Researcher: How does a nanobody grip a site made largely of small or greasy side chains, where much of the hydrogen bonding on offer is backbone? Our target is an EthD domain-containing protein from Hypocreales.

Target sequence: MSYVVTVLYPHREGATFDHKYYLDKHMPLVDRHWKPAGLQKWEIVDFDFSADGKAPQFSVAAVLTWKDEESSKAALAGPGGAEIVGDIVKFSSEQPIIIAGRLAATG

Starting nanobody: QVQLVESGGGSVQAGGSLRLSCAASGNTLNLYYMGWFRQGPGKEREGVASITRGDGITYYTDSVKGRFTISQDNAKNTIYLQMNSLKPEDTAMYFCAGLVMNIRDGIIIGISIYWGRGTQVTVSS

Computed backbone of the complex, before any changes:
Amino acid sequence: MSYVVTVLYPHREGATFDHKYYLDKHMPLVDRHWKPAGLQKWEIVDFDFSADGKAPQFSVAAVLTWKDEESSKAALAGPGGAEIVGDIVKFSSEQPIIIAGRLAATG
Amino acid sequence: QVQLVESGGGSVQAGGSLRLSCAASGNTLNLYYMGWFRQGPGKEREGVASITRGDGITYYTDSVKGRFTISQDNAKNTIYLQMNSLKPEDTAMYFCAGLVMNIRDGIIIGISIYWGRGTQVTVSS
Repeated sequence: MSYVVTVLYPHREGATFDHKYYLDKHMPLVDRHWKPAGLQKWEIVDFDFSADGKAPQFSVAAVLTWKDEESSKAALAGPGGAEIVGDIVKFSSEQPIIIAGRLAATG
Repeated sequence: QVQLVESGGGSVQAGGSLRLSCAASGNTLNLYYMGWFRQGPGKEREGVASITRGDGITYYTDSVKGRFTISQDNAKNTIYLQMNSLKPEDTAMYFCAGLVMNIRDGIIIGISIYWGRGTQVTVSS
């Protein structure tokens, strides 16, 4: 059963996110290490809506669909995990928030 | 904050053995895993081996499987890399890394990697 890991980058006063580096450098690094390890796809959301007209609470999310939960945990614990996690400081001033769960349905 | 201190590097002839140690200090309760990386002359840094703190799951890059063994002593916050049957291509600066997960109310609210300063391993023909 597919497992979805969602990585959310907070949008705070003074926070920065380098979109060009993220797509040109970081996501290819993710592909190189994690596609062979069971990552099936990734989707990047640039948040631009807030119901109260203010800046969104998060600027970017990565939605990572894994073959199963075990693959996602093994990949993070493998050598690629350190390289991918260590690369975050090159594009984000903020530590991400991470939530995860089973893919319950698709439409 | 986590500090990582490597030791055990040095020079050996091909076929020899070395044992690396990496001791972690500071706020070590949130360490998710520790591992070894290396960077040879003119090469990118590559992962060598890692071990998760809770369940002891190990990973090895293919070129060291059967020759290198990672282990841990959690009471000492220390990992080891036993390197046997060393080859000249194993020559590199070896770095310890520790991955920290900050958790609040069951949610990961931060994830960081900490690096040691490295220890040199030189394998001569």

Numbering is sequential along each chain, without an antibody scheme, and every edited position is the binder's.

Modeller: It needs to match the shape and satisfy any polar groups it buries. All structures and binding outcomes here are computed, not measured.

Researcher: The first trial is Y to V at position 32 in CDR1, which contacts target L76 and A77, with L to A at position 99 in CDR3, which contacts target V85. What is the expected affinity change?

Modeller: A large predicted decrease, with no reliable pose. Both side chains shrink, plausibly uncovering the target's helical surface. We keep the starting design.

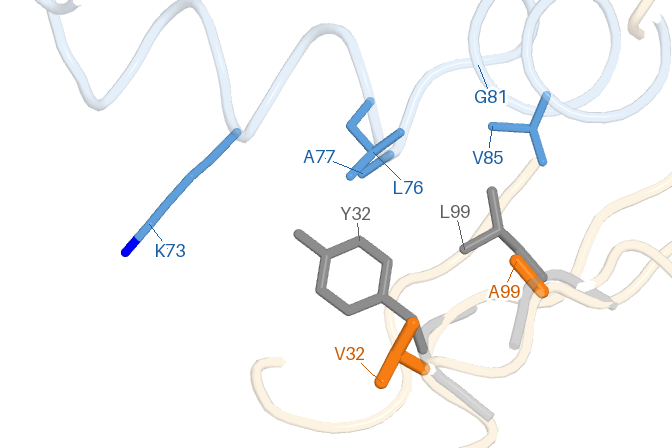
Y to V at position 32 and L to A at position 99, overlaid on the earlier pose near target L76, A77 and V85 (old side chains gray, new orange, target blue). Throughout, dashed lines are the polar contacts of just the one model drawn; the text follows the consensus of the predictions, so the two can differ.

Researcher: Suppose we introduce Y to V at position 59 in CDR2 and I to L at position 111 in CDR3. Y59 rests on target G78 and P79; I111 contacts target V85, P96 and I98, and its backbone hydrogen-bonds to target Q95. What happens?

Modeller: Binding would probably weaken sharply, and the placement becomes uncertain. Valine gives up a ring against proline, while leucine branches differently from isoleucine. Either could spoil the fit.

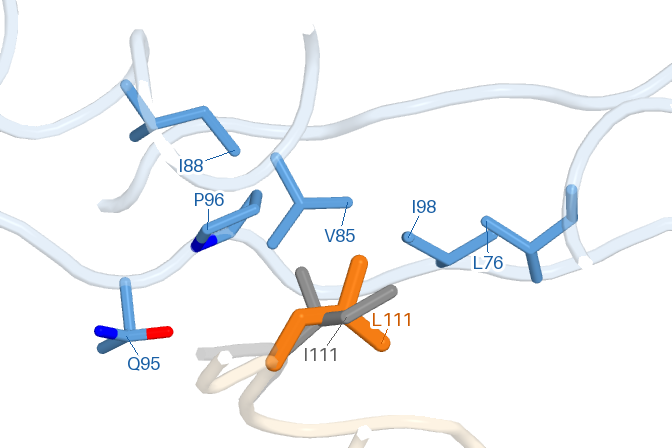
I to L at position 111, near target V85, P96 and I98.

Researcher: Would T to S at position 52, against target A77, with G to F at position 110, grazing target Q95 and P96, improve our hit?

Modeller: No, a large predicted setback, without a dependable pose. Serine loses a methyl group, and phenylalanine may crowd a backbone that runs close to the target.

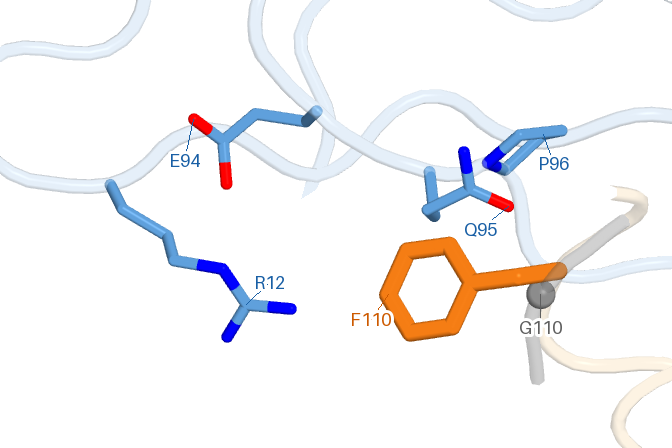
G to F at position 110, overlaid on the earlier pose near target Q95 and P96.

Researcher: What happens with Y to V at position 33 and Y to W at position 59? Y33 contacts target A77 and A82, hydrogen-bonding to the latter's backbone; Y59 lies on target G78 and P79.

Modeller: Predicted binding improves, making this the best design so far. V33 keeps only target A77, and W59 sits on target P79. Binder L99 now reaches target L76 and framework W115 reaches target A82, while binder T52 leaves target A77. A smaller residue at 33 may let the helix settle differently, or the broader ring may suit proline. Both edits carry forward.

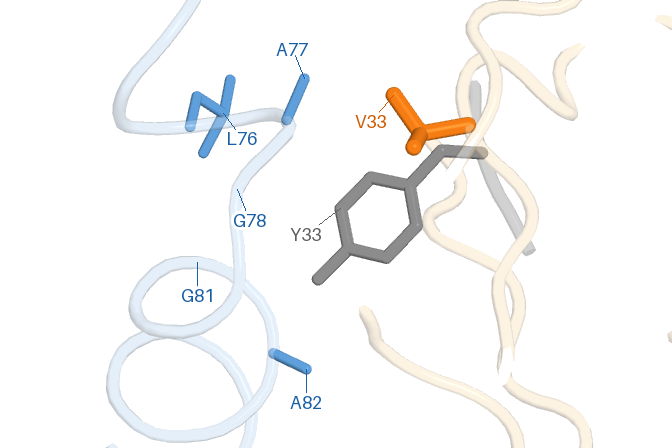
Y to V at position 33, near target A77 and A82.

Researcher: Characterise I to L at position 108 with S to A at position 112. I108 lies against target I98, and their backbones hydrogen-bond; S112 now only brushes target V85 and Q95.

Modeller: Severely impaired binding is predicted, with no settled pose. Isoleucine favors extended backbone more than leucine does, which could matter for pairing with the target's strand.

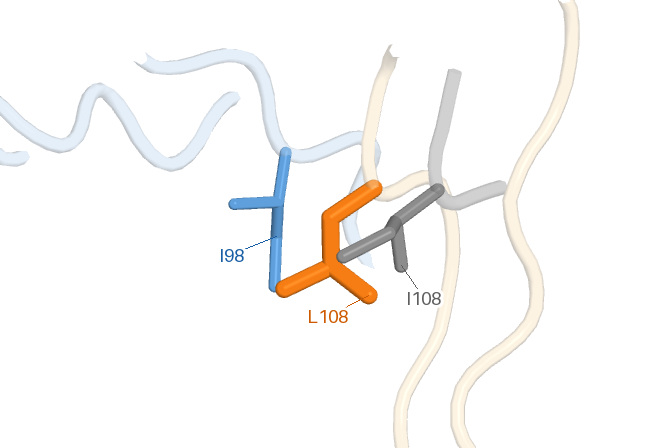
I to L at position 108, overlaid on the earlier pose near target I98.

Researcher: What affinity change is expected from V to I at position 33, against target A77, with G to Q at position 110, whose backbone now hydrogen-bonds to target P96?

Modeller: A large predicted decrease, leaving the pose unresolved. Glycine permits backbone angles that glutamine resists, though the extra carbon at 33 could also contribute.

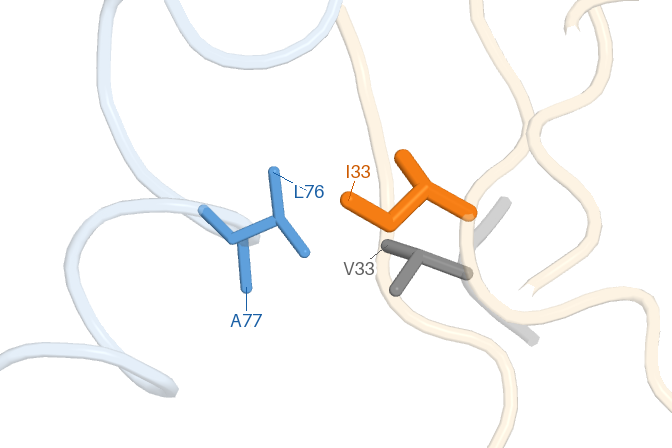
V to I at position 33, near target L76 and A77.

Researcher: Suppose we pair V to A at position 33 with I to L at position 108, altering the contacts with target A77 and I98 respectively?

Modeller: Binding would probably weaken greatly; no trustworthy pose emerges. Leucine at 108 recurs, which casts suspicion on it, but alanine might also leave a gap.

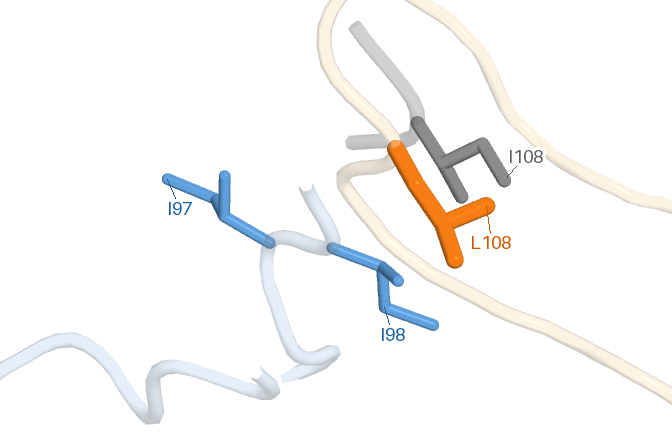
I to L at position 108, overlaid on the earlier pose near target I97 and I98.

Researcher: S50 in CDR2 hydrogen-bonds to the backbone of target A77, and I108 pairs with target I98. Would S to Y at position 50 with I to T at position 108 improve our hit?

Modeller: No, a major predicted setback, with uncertain placement. Tyrosine probably cannot put its hydroxyl where serine does, and threonine brings polarity to a greasy contact.

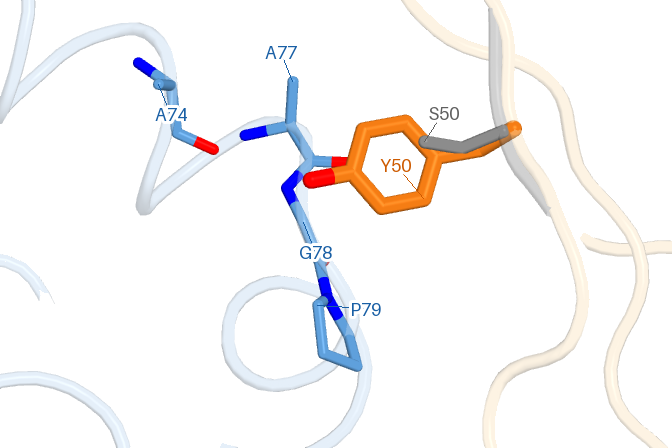
S to Y at position 50, overlaid on the earlier pose near target A77 and P79.

Researcher: What happens with G to W at position 110, bonded to target P96, and I to L at position 113, which covers target A82, V85 and G86?

Modeller: Binding probably deteriorates badly, and no pose is convincing. Tryptophan may obstruct the close backbone approach, or leucine may fit the helix less well.

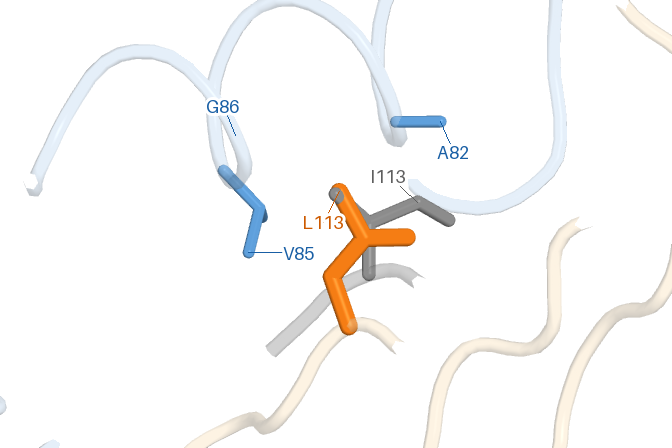
I to L at position 113, near target A82, V85 and G86.

Researcher: Characterise V to L at position 33, against target A77, with L to I at position 99, against target L76.

Modeller: Strongly impaired binding is predicted, again without a reliable pose. Both stay hydrophobic, so shape is the likelier problem.

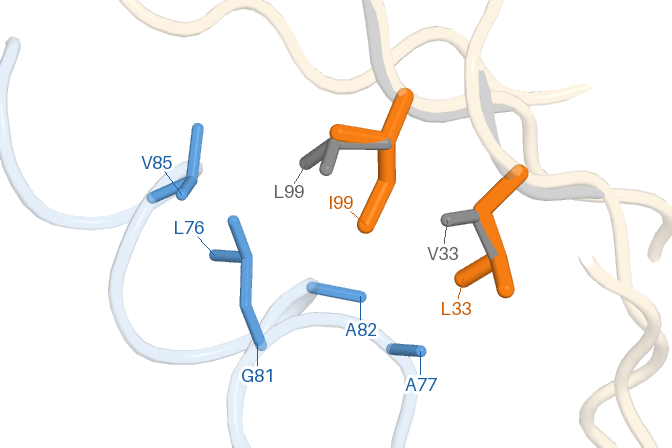
V to L at position 33 and L to I at position 99, overlaid on the earlier pose near target L76 and A77.

Researcher: What change is expected from I to V at position 111 with S to R at position 112? I111 now spans target L76, V85, P96 and I98; S112 skims target V85 and Q95.

Modeller: A large drop in predicted affinity, with no clear placement. Valine may underfill the space between helix and strand, though arginine's part is unknown.

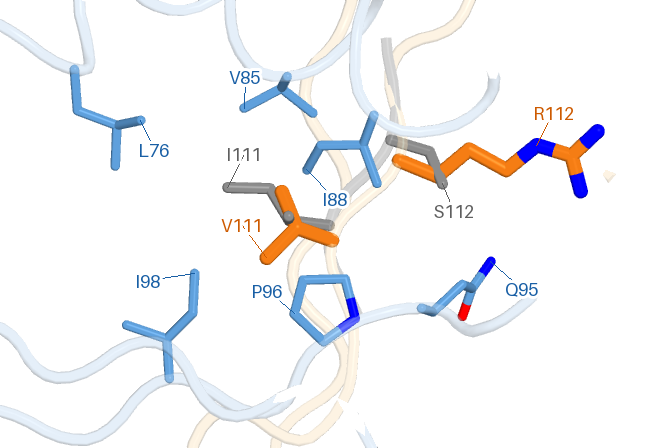
I to V at position 111 and S to R at position 112, near target V85, Q95 and I98.

Researcher: Suppose we combine S to Y at position 50, bonded to target A77, with I to V at position 108, against target I98?

Modeller: Binding would probably weaken greatly, and the pose is doubtful. Tyrosine may again crowd the helix, so this says little about valine alone.

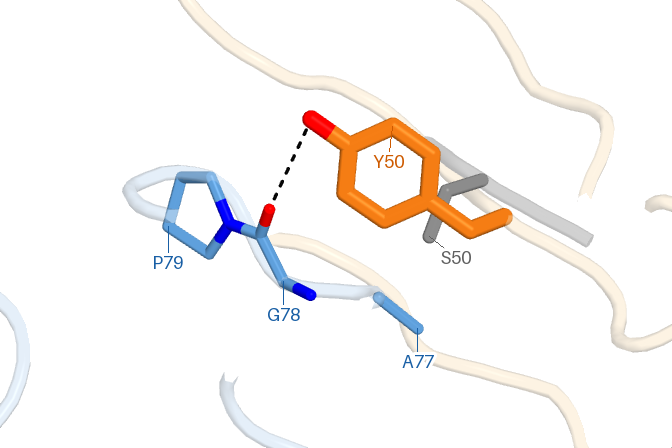
S to Y at position 50, near target A77, G78 and P79.

Researcher: Would L to Y at position 99, against target L76, with I to E at position 108, against target I98, improve our hit?

Modeller: No, a large predicted setback, lacking a dependable pose. Burying glutamate's charge is costly, and tyrosine may be too bulky.

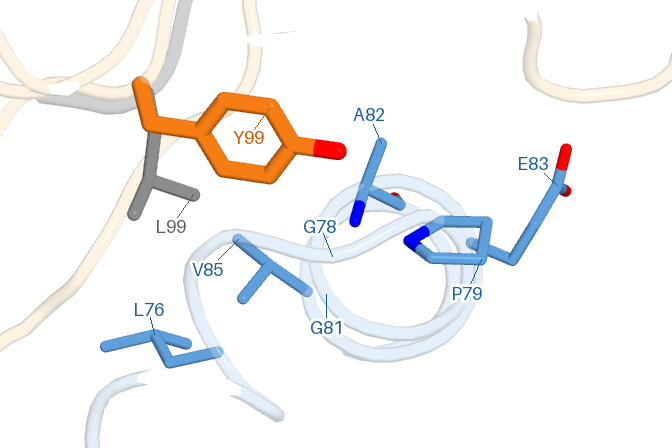
L to Y at position 99, overlaid on the earlier pose near target L76 and V85.

Researcher: What happens with I to Y at position 108, paired with target I98, and I to M at position 109, which grazes target Q95, P96 and I97?

Modeller: Binding probably deteriorates sharply, with no settled pose. Losing two neighboring beta-branched residues may loosen this stretch of CDR3.

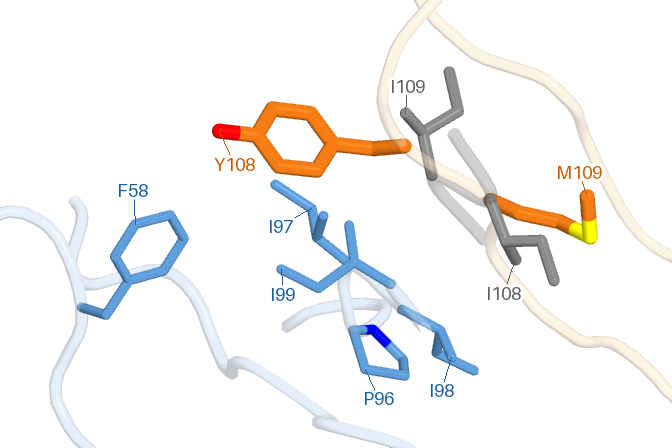
I to Y at position 108 and I to M at position 109, near target I97 and I98.

Researcher: Characterise L to I at position 31, which has no lasting target contact, with S to K at position 112, which brushes target V85 and Q95.

Modeller: Improved binding is predicted, and both edits enter the best design so far. I31 still makes no consistent contact, and K112 only brushes the same pair. The contacts don't explain the gain.

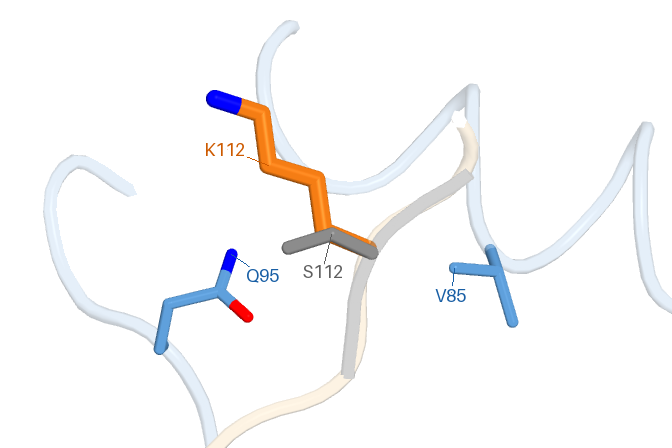
S to K at position 112, near target V85 and Q95.

Researcher: What affinity change is expected from I to V at position 107, skimming target I97, I98 and I99, with K to Y at position 112, skimming target V85 and Q95?

Modeller: A predicted increase, so both are kept. V107 settles against target I99 and Y112 against target Q95, although binder G110 loses its backbone bond to target P96. Closer packing from either edit may outweigh that loss.

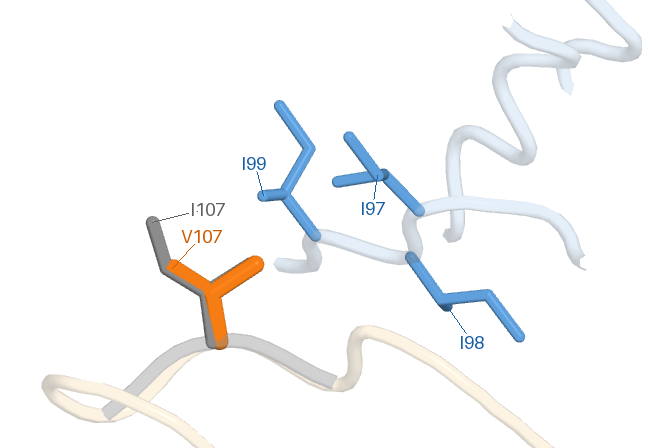
I to V at position 107, near target I97, I98 and I99.

Researcher: Which design is best overall, and what does this target want?

Modeller: That last variant, with I31, V33, W59, V107 and Y112. Its predicted binding is far better than the start's, and its interface is modelled with confidence.

Final sequence: QVQLVESGGGSVQAGGSLRLSCAASGNTLNIYVMGWFRQGPGKEREGVASITRGDGITWYTDSVKGRFTISQDNAKNTIYLQMNSLKPEDTAMYFCAGLVMNIRDGVIIGIYIYWGRGTQVTVSS

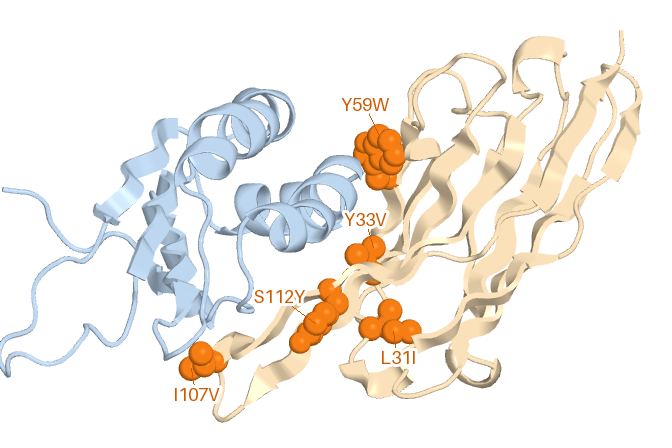
The final complex, target pale blue and binder pale orange, with side chains that differ from the start as orange spheres.

Modeller: The predictions favor hydrophobic cover for the target's helical surface from L76 to V85: binder aromatics at 32, 37, 59 and 115, compact valine at 33, leucine at 99 and isoleucine at 113. A small serine at 50 supplies a hydrogen bond to the backbone of target A77.

Along the target's strand, they favor valine at 107, isoleucine at 108 pairing with target I98, and isoleucine at 111 bridging to the helix. Position 112 is more accommodating, taking lysine or tyrosine beside target Q95.

They argue against bulk at 50, replacing G110, and reshaping I108 or I111, even conservatively. Since every trial pairs two edits, each single-position preference remains an inference.